Ranking nanobody mutants against a bacterial DUF433 protein

The target is a bacterial protein containing a DUF433 domain. Its site is a largely helical surface, and the binder is a nanobody, a single antibody domain with three variable loops, CDR1 to CDR3. Every structure described here, and every gain, loss or tie, comes from computation rather than measurement.

Target sequence: MSAVETYVRNDEHGVMRVGSTRVMLDSVVAAFQRGDSPESILQQYPSLSLEAVYGAITYYLAHRDEVDDYLRRQEQVWDEERARNADKPDPVTERLRLLKQARDRAG

Starting nanobody: EVQLVESGGGVVQPGGSLRLSCAASGFTSETIMEYWYRQAAGIERELIASIFLKGSVKYVDSVKGRFTISRDNSENTMYLQMNSLRAEDTGLYYCAAFMFNSKKRADFYWGQGTLVTVSS

Here is the predicted structure of the unmutated complex.
């Protein structure tokens, strides 16, 4: 059992998520790397608390090698999925990405 | 420049207690988050406890009920009270903090660590 009380948890599929929400750590780290303030990130992901936003950012800063490696692996999974679907209509793949992104923002 | 210095580590028997301290110097602004991490040999450093804005406290399951994090704001010192210690608690214990510097930019600071050995 992994009751992560330290702001970042792995879900049952190995995805790193923020607190008890469905927001992916990927989303918060990407926003932070773009230069968004913690307050701006909270506006983008209103299911988070400010504590959770700061907690996710500091988890990343404290475990930079681990999280960078994880994010790189996540990109490889998505790249491989796109490659497998190269002969299929692009709108389906993009639609799934947009739905995932919207769900993460809503929390 | 902010510096964090841990103290209070040592050798203790299983079931024993230790209190770690983390003193901050060069402090310029408010601490947003403070942490205790530990690192056992051959394992990545792991977060075990945190304080948000000097009040909201969280623990990982493996230490919950045995460890208590607290803060003395007048002395700018954070503590970790470790009770009912077990052999698996052996490791190097670090404090860390996320603070604003004098330019109101948040930054992350680590201490050097203090060693805790739990053995019979």
């Amino acid at each position: 059992m992994s009751a992560v009380e330290t702001y970042v948890r792995n879900d049952e599929h190995g995805v790193m998520r923020v607190g008890s929400t469905r927001v992916m750590l990927d989303s918060v780290v990407a926003a932070f790397q773009r230069g968004d303030s913690p307050e701006s990130i909270l506006q983008q992901y209103p299911s988070l608390s400010l504590e959770a936003v700061y907690g996710a950012i500091t988890y990343y800063l404290a475990h930079r090698d681990e999280v960078d490696d994880y994010l790189r692996r996540q990109e490889q999974v998505w790249d491989e999925e796109r490659a497998r679907n190269a002969d299929k209509p692009d709108p389906v793949t993009e639609r799934l990405r947009l739905l995932k992104q919207a769900r993460d923002r809503a929390g | 420049e902010v510096q964090l210095v841990e103290s209070g580590g040592g050798v203790v028997q299983p079931g024993g207690s230790l209190r770690l301290s983390c003193a901050a110097s060069g402090f310029t602004s408010e601490t947003i988050m403070e942490y205790w991490y530990r690192q056992a040999a051959g394992i990545e450093r792991e977060l075990i406890a945190s304080i948000f804005l000097k009040g909201s406290v969280k623990y990982v399951d493996s230490v919950k009920g045995r460890f208590t994090i607290s803060r003395d704001n007048s002395e700018n010192t954070m503590y970790l009270q470790m009770n009912s210690l077990r052999a698996e608690d052996t490791g190097l214990y670090y404090c860390a903090a996320f603070m604003f510097n004098s330019k109101k930019r948040a930054d992350f600071y680590w201490g050097q660590g203090t060693l805790v050995t739990v053995s019979s």

Residues are numbered sequentially along each chain, not by an antibody scheme. At the start, the nanobody's Ile32, Met33, Phe52 and Phe98 gather around target Tyr54, while its Tyr35, Ser50 and Ser56 form hydrogen bonds to target Thr58, Tyr7 and Glu51, respectively. Each mutant is made from the best design so far, the incumbent, and compared with it.

The first mutant has leucine in place of Phe98 in CDR3, and it ranks about the same as the start. The phenylalanine touches target Tyr54 and Thr58, whereas the smaller leucine reaches only Tyr54. The ring's extra reach seems to matter little, and the starting design stays.

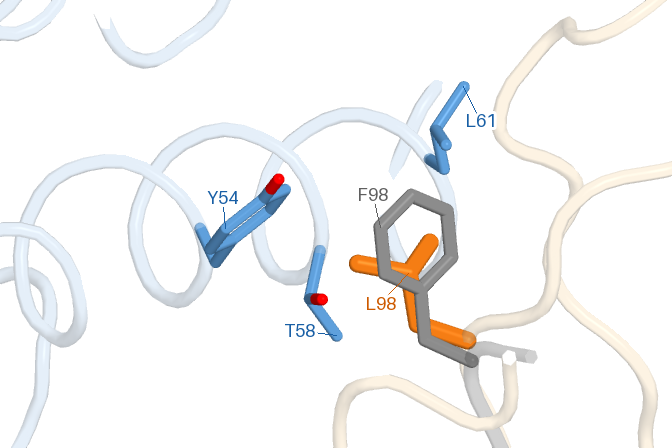
Leucine in place of Phe98 near target Tyr54, Thr58 and Leu61, with the old side chain gray, the new one orange and target residues blue. The close-ups each come from a single predicted structure, whose polar contacts are dashed; the text goes by what most predictions agree on, which may be fewer bonds.

With serine in place of Phe52 in CDR2, the design ranks far lower. The ring lies against target Leu50, Glu51 and Tyr54, and without it the nanobody cannot be placed reliably. A small polar side chain probably leaves too much of this surface uncovered.

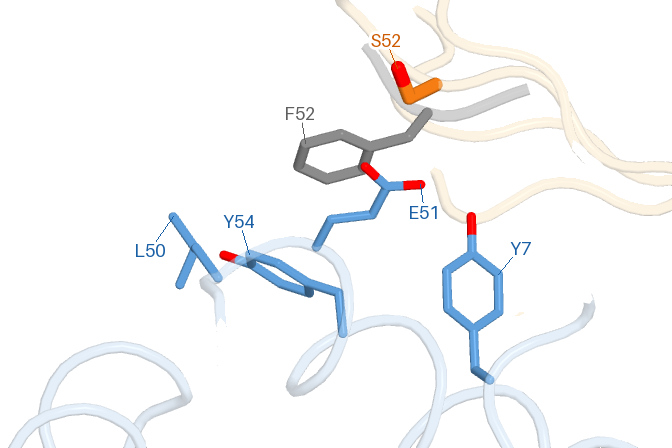
Serine in place of Phe52, overlaid on the incumbent's pose, with target Tyr7, Leu50, Glu51 and Tyr54.

Threonine in place of Val57, also in CDR2, leaves the ranking essentially unchanged and is not kept. The two side chains are similar in shape and neither makes lasting contact with the target, so the added hydroxyl presumably has little to act on.

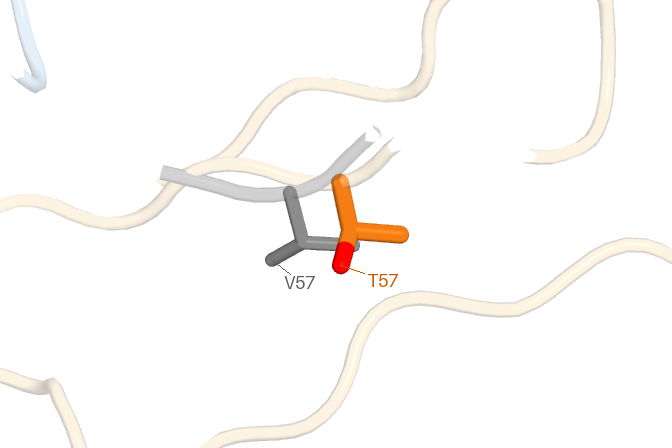
Threonine in place of Val57, with no target residue near enough to draw.

Proline in place of Ile32 in CDR1 ranks lower. The isoleucine rests on target Tyr54, while the mutant has no dependable binding geometry. Proline restricts the backbone and lacks an amide hydrogen, so it may distort the loop as well as alter the contact.

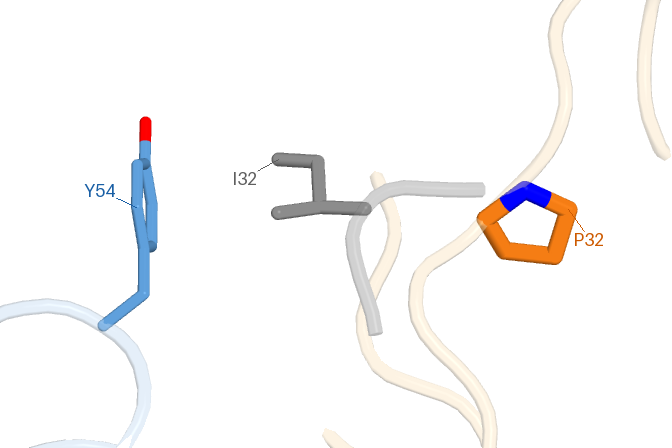
Proline in place of Ile32, set on the incumbent's pose beside target Tyr54.

The next mutant combines valine in place of Ile32 with leucine in place of Phe108 in CDR3. It ranks higher and becomes the incumbent. Valine keeps the contact with target Tyr54. Leucine meets target Thr58 and Leu61, where phenylalanine met Thr58 and Ala62, and elsewhere the nanobody's Phe52 slips off Tyr54. A branched side chain may suit this stretch of helix better than a flat ring, but this comparison cannot divide the credit between the mutations.

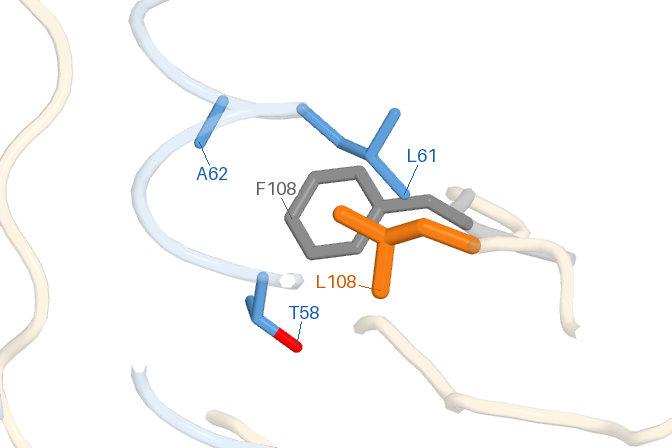
Leucine in place of Phe108, with target Thr58, Leu61 and Ala62.

Arginine in place of Ser50 in CDR2, together with leucine in place of Phe98, ranks far lower. In the incumbent, Ser50 forms a hydrogen bond to target Tyr7, and Phe98 now touches target Tyr54 and Ile57. The mutant yields no trustworthy complex. A long, charged arginine may not fit where serine sits, though the pair alone cannot establish that.

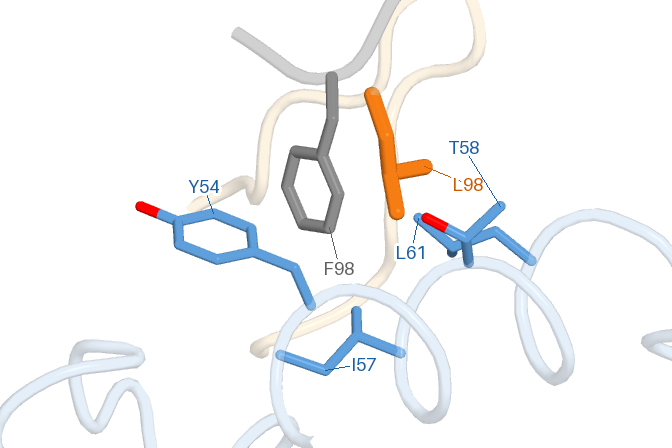
Leucine in place of Phe98, overlaid on the incumbent's pose, with target Tyr54, Ile57, Thr58 and Leu61.

On its own, leucine in place of Phe98 ranks higher than this incumbent and is carried forward. Leucine keeps target Tyr54 and gives up Ile57. Around it, the nanobody's Phe52 trades target Leu50 for Tyr54, its Phe100 also reaches Tyr54, and its Ala106 meets target Phe32. The smaller residue may let its neighbours settle closer. The same mutation is neutral in the starting design, so a tie can be worth retesting once nearby residues change. The result also points to arginine as the trouble in the preceding pair.

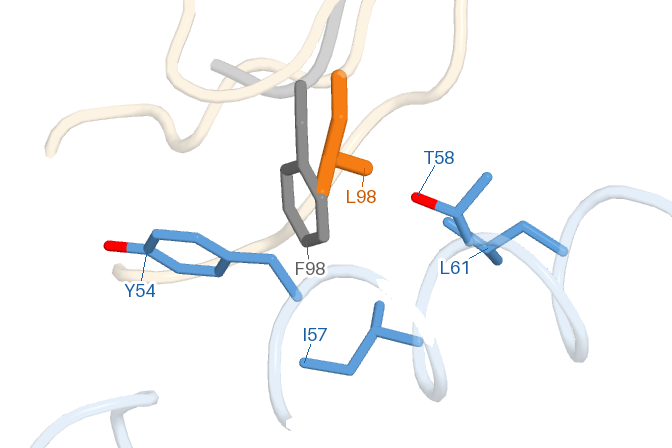
Leucine in place of Phe98, with target Tyr54, Ile57, Thr58 and Leu61.

A mutant with asparagine in place of Tyr35 in CDR1 and leucine in place of Phe100 in CDR3 ranks far lower. Tyr35 both leans on target Thr58 and hydrogen-bonds to it, while Phe100 covers target Pro38 and Tyr54. With both rings gone, the nanobody's position is uncertain. The shorter side chains may fail to span these gaps, and either or both could be responsible.

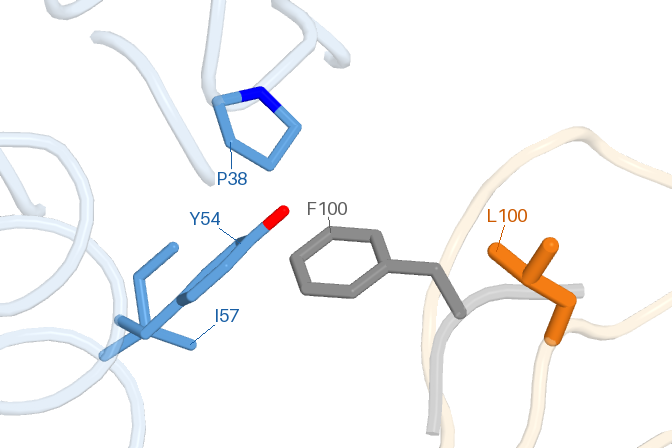
Leucine in place of Phe100, set on the incumbent's pose, with target Pro38, Tyr54 and Ile57.

Valine in place of Met33 in CDR1 lowers the ranking. Methionine stretches across target Tyr7, Glu51 and Tyr54, but valine only grazes Tyr54, and a salt bridge from nanobody Lys64 to target Glu5 also disappears. Both residues are hydrophobic, so methionine's length and flexibility are the likely advantage.

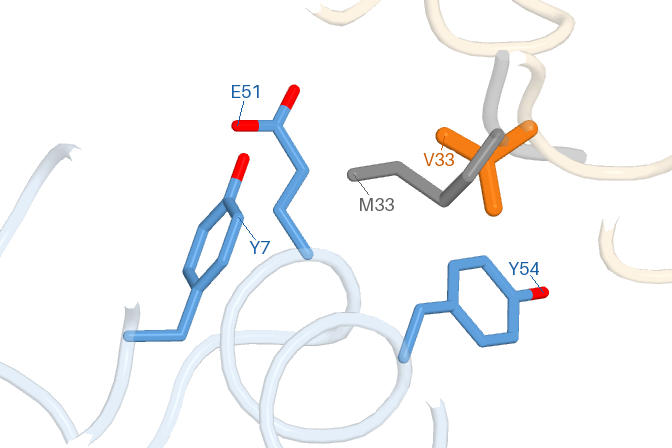
Valine in place of Met33, with target Tyr7, Glu51 and Tyr54.

With glycine in place of Leu108, the mutant ranks far lower. Leucine by now lies along target Thr58, Leu61 and Ala62, and its removal leaves no convincing arrangement of the two proteins. Glycine has no side chain to cover this patch and may also loosen CDR3.

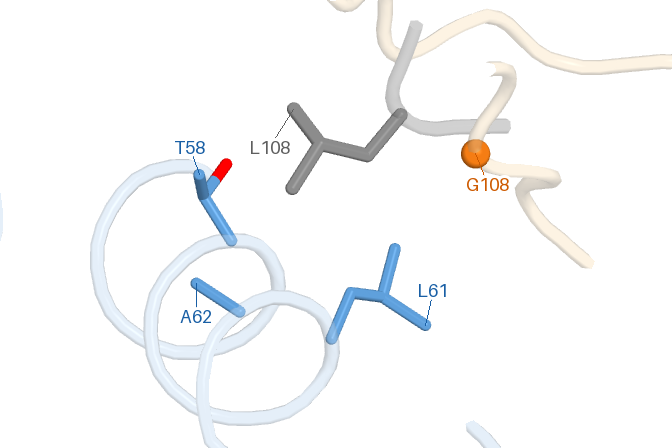
Glycine in place of Leu108, with target Thr58, Leu61 and Ala62.

Asparagine in place of Phe52 ranks far below the incumbent. The ring's contacts with target Glu51 and Tyr54 vanish, and the nanobody is modelled in a different orientation, with the asparagine just brushing target Glu75. As with serine, a polar replacement seems unable to hold CDR2 on the site.

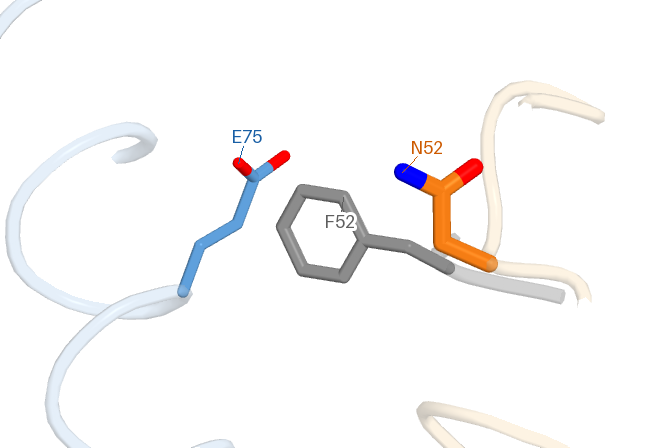
Asparagine in place of Phe52 near target Glu75, with the incumbent overlaid on the mutant's pose.

Leucine in place of Ala106 in CDR3 ranks far higher, making this mutant the incumbent. Alanine touches target Phe32, whereas leucine extends to target Pro38, Tyr54 and Ile57. It probably fills a hydrophobic patch that a methyl group leaves open, shielding it from water. The gain comes even though nanobody Phe100 leaves Tyr54 and Lys64 loses its salt bridge to target Glu5, which suggests that neither contact is essential.

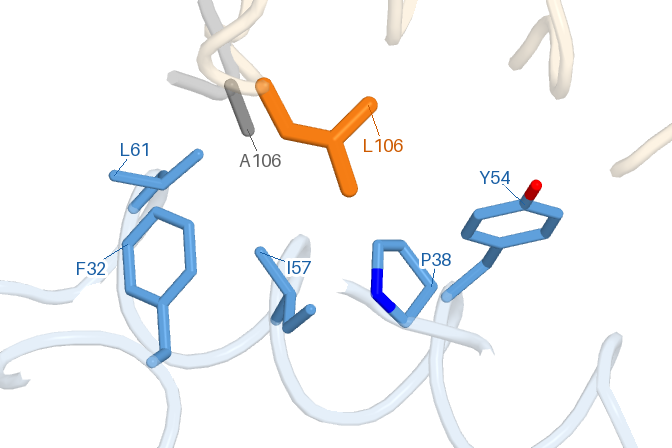
Leucine in place of Ala106, with target Phe32, Pro38, Tyr54, Ile57 and Leu61.

Phenylalanine in place of Leu108, a return to the starting residue, ranks lower. Both side chains touch target Thr58, Leu61 and Ala62, so the contacts do not explain the difference, though shape might. This mutant does isolate position 108, showing that leucine is preferred in the present background.

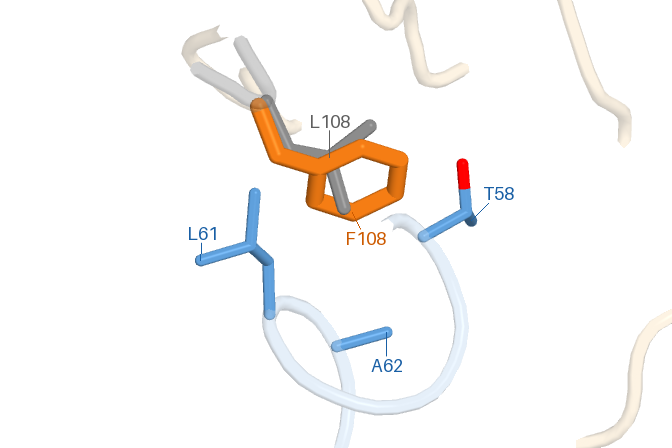
Phenylalanine in place of Leu108, with target Thr58, Leu61 and Ala62.

Putting arginine in place of Phe52 sends the ranking far lower. Phenylalanine sits against target Glu51 and Tyr54, and although arginine could in principle pair with the glutamate, no reliable complex emerges. Taken with serine and asparagine, this suggests that the position needs a large nonpolar surface, which a complementary charge does not replace.

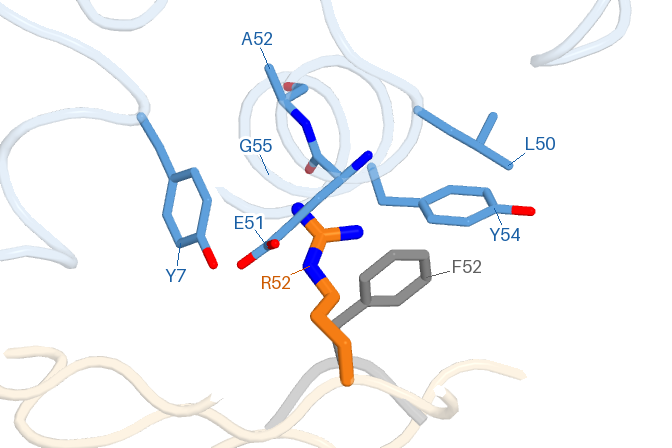
Arginine in place of Phe52, overlaid on the incumbent's pose, with target residues including Tyr7, Glu51 and Tyr54.

Proline in place of Val32, paired with glutamine in place of Arg105 in CDR3, ranks far lower. Valine touches target Tyr54, Arg105 has no consistent partner, and the mutant's placement is unresolved. Proline is the likelier cause, since it also lowers the starting design's rank, but glutamine is not tested alone.

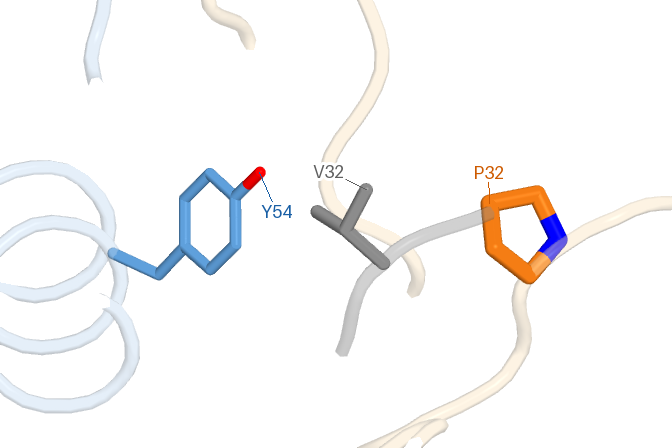
Proline in place of Val32, set on the incumbent's pose beside target Tyr54.

The mutant with histidine in place of Tyr35 ranks far lower. Histidine preserves both the packing and the hydrogen bond with target Thr58, yet the nanobody shifts, and its Leu47 and Ser50 lose their hold on target Tyr7. The shorter side chain may keep its partner only by pulling the rest out of register. A mutation therefore has to be judged across the whole interface.

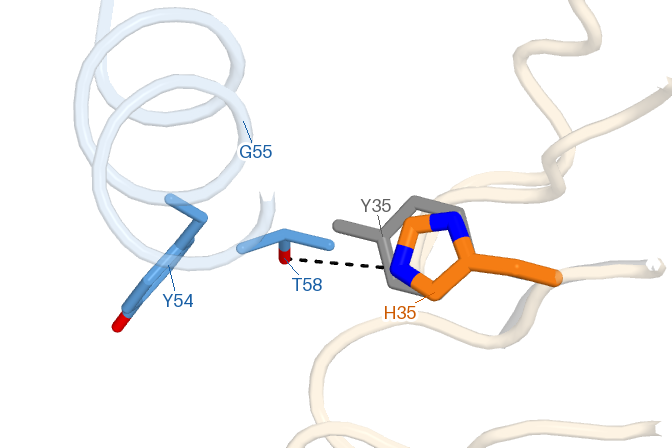
Histidine in place of Tyr35, with target Tyr54, Gly55 and Thr58.

Serine in place of Leu108 falls far below the incumbent. Leucine covers target Thr58, Leu61 and Ala62, while the serine mutant finds no well-defined position. Serine and glycine both cost more than phenylalanine does, which implies that hydrophobic bulk matters most here and exact shape second.

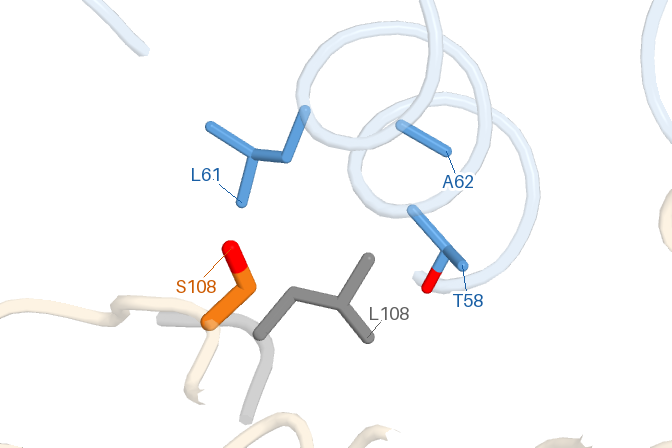
Serine in place of Leu108, with target Thr58, Leu61 and Ala62.

With leucine in place of Arg105 and glutamate in place of Leu106, the design ranks far lower. Position 105 gains a contact with target Phe32, but glutamate keeps none of Leu106's contacts with target Pro38, Tyr54 and Ile57. Burying a charge on a nonpolar patch is costly, so glutamate is the probable cause, although the two mutations are not separated.

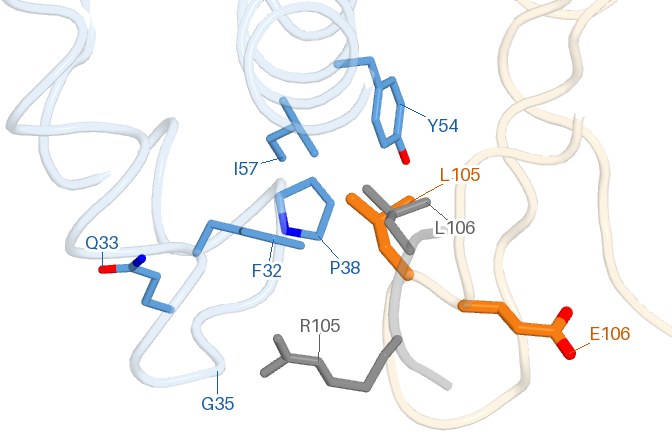
Leucine in place of Arg105 and glutamate in place of Leu106, with target residues including Phe32, Pro38, Tyr54 and Ile57.

The best design overall carries valine in place of Ile32 and leucine in place of each of Phe98, Ala106 and Phe108. It ranks far higher than the start, and its interface is predicted with confidence.

Final nanobody: EVQLVESGGGVVQPGGSLRLSCAASGFTSETVMEYWYRQAAGIERELIASIFLKGSVKYVDSVKGRFTISRDNSENTMYLQMNSLRAEDTGLYYCAALMFNSKKRLDLYWGQGTLVTVSS

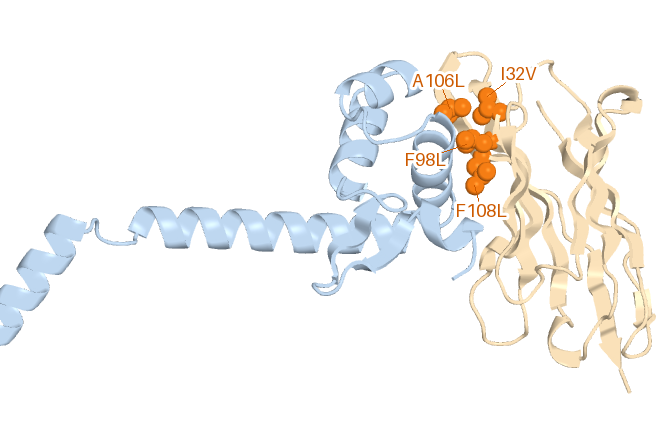
The final complex, with the target pale blue, the nanobody pale orange and the side chains that differ from the start as orange spheres.

The predictions favor a binder that surrounds target Tyr54 with hydrophobic side chains: valine or isoleucine at 32, a long methionine at 33, phenylalanine at 52 and leucines at 98 and 106. The binder's Leu106, which also reaches target Pro38 and Ile57, brings the largest single gain, and its Leu108 suits the patch formed by target Thr58, Leu61 and Ala62. Around this core, the favored design keeps hydrogen bonds from its Tyr35, Ser50 and Ser56 to target Thr58, Tyr7 and Glu51, plus a salt bridge from its Lys58 to that glutamate.

In the binder, the predictions disfavor polar or charged residues at 52, tiny ones at 108, and shorter replacements for Met33 or Tyr35. Proline at 32 also ranks lower, and paired mutations argue less directly against arginine at 50 and glutamate at 106. Size is best matched position by position, since leucine is favored over a smaller residue at 106 and over a larger one at 108.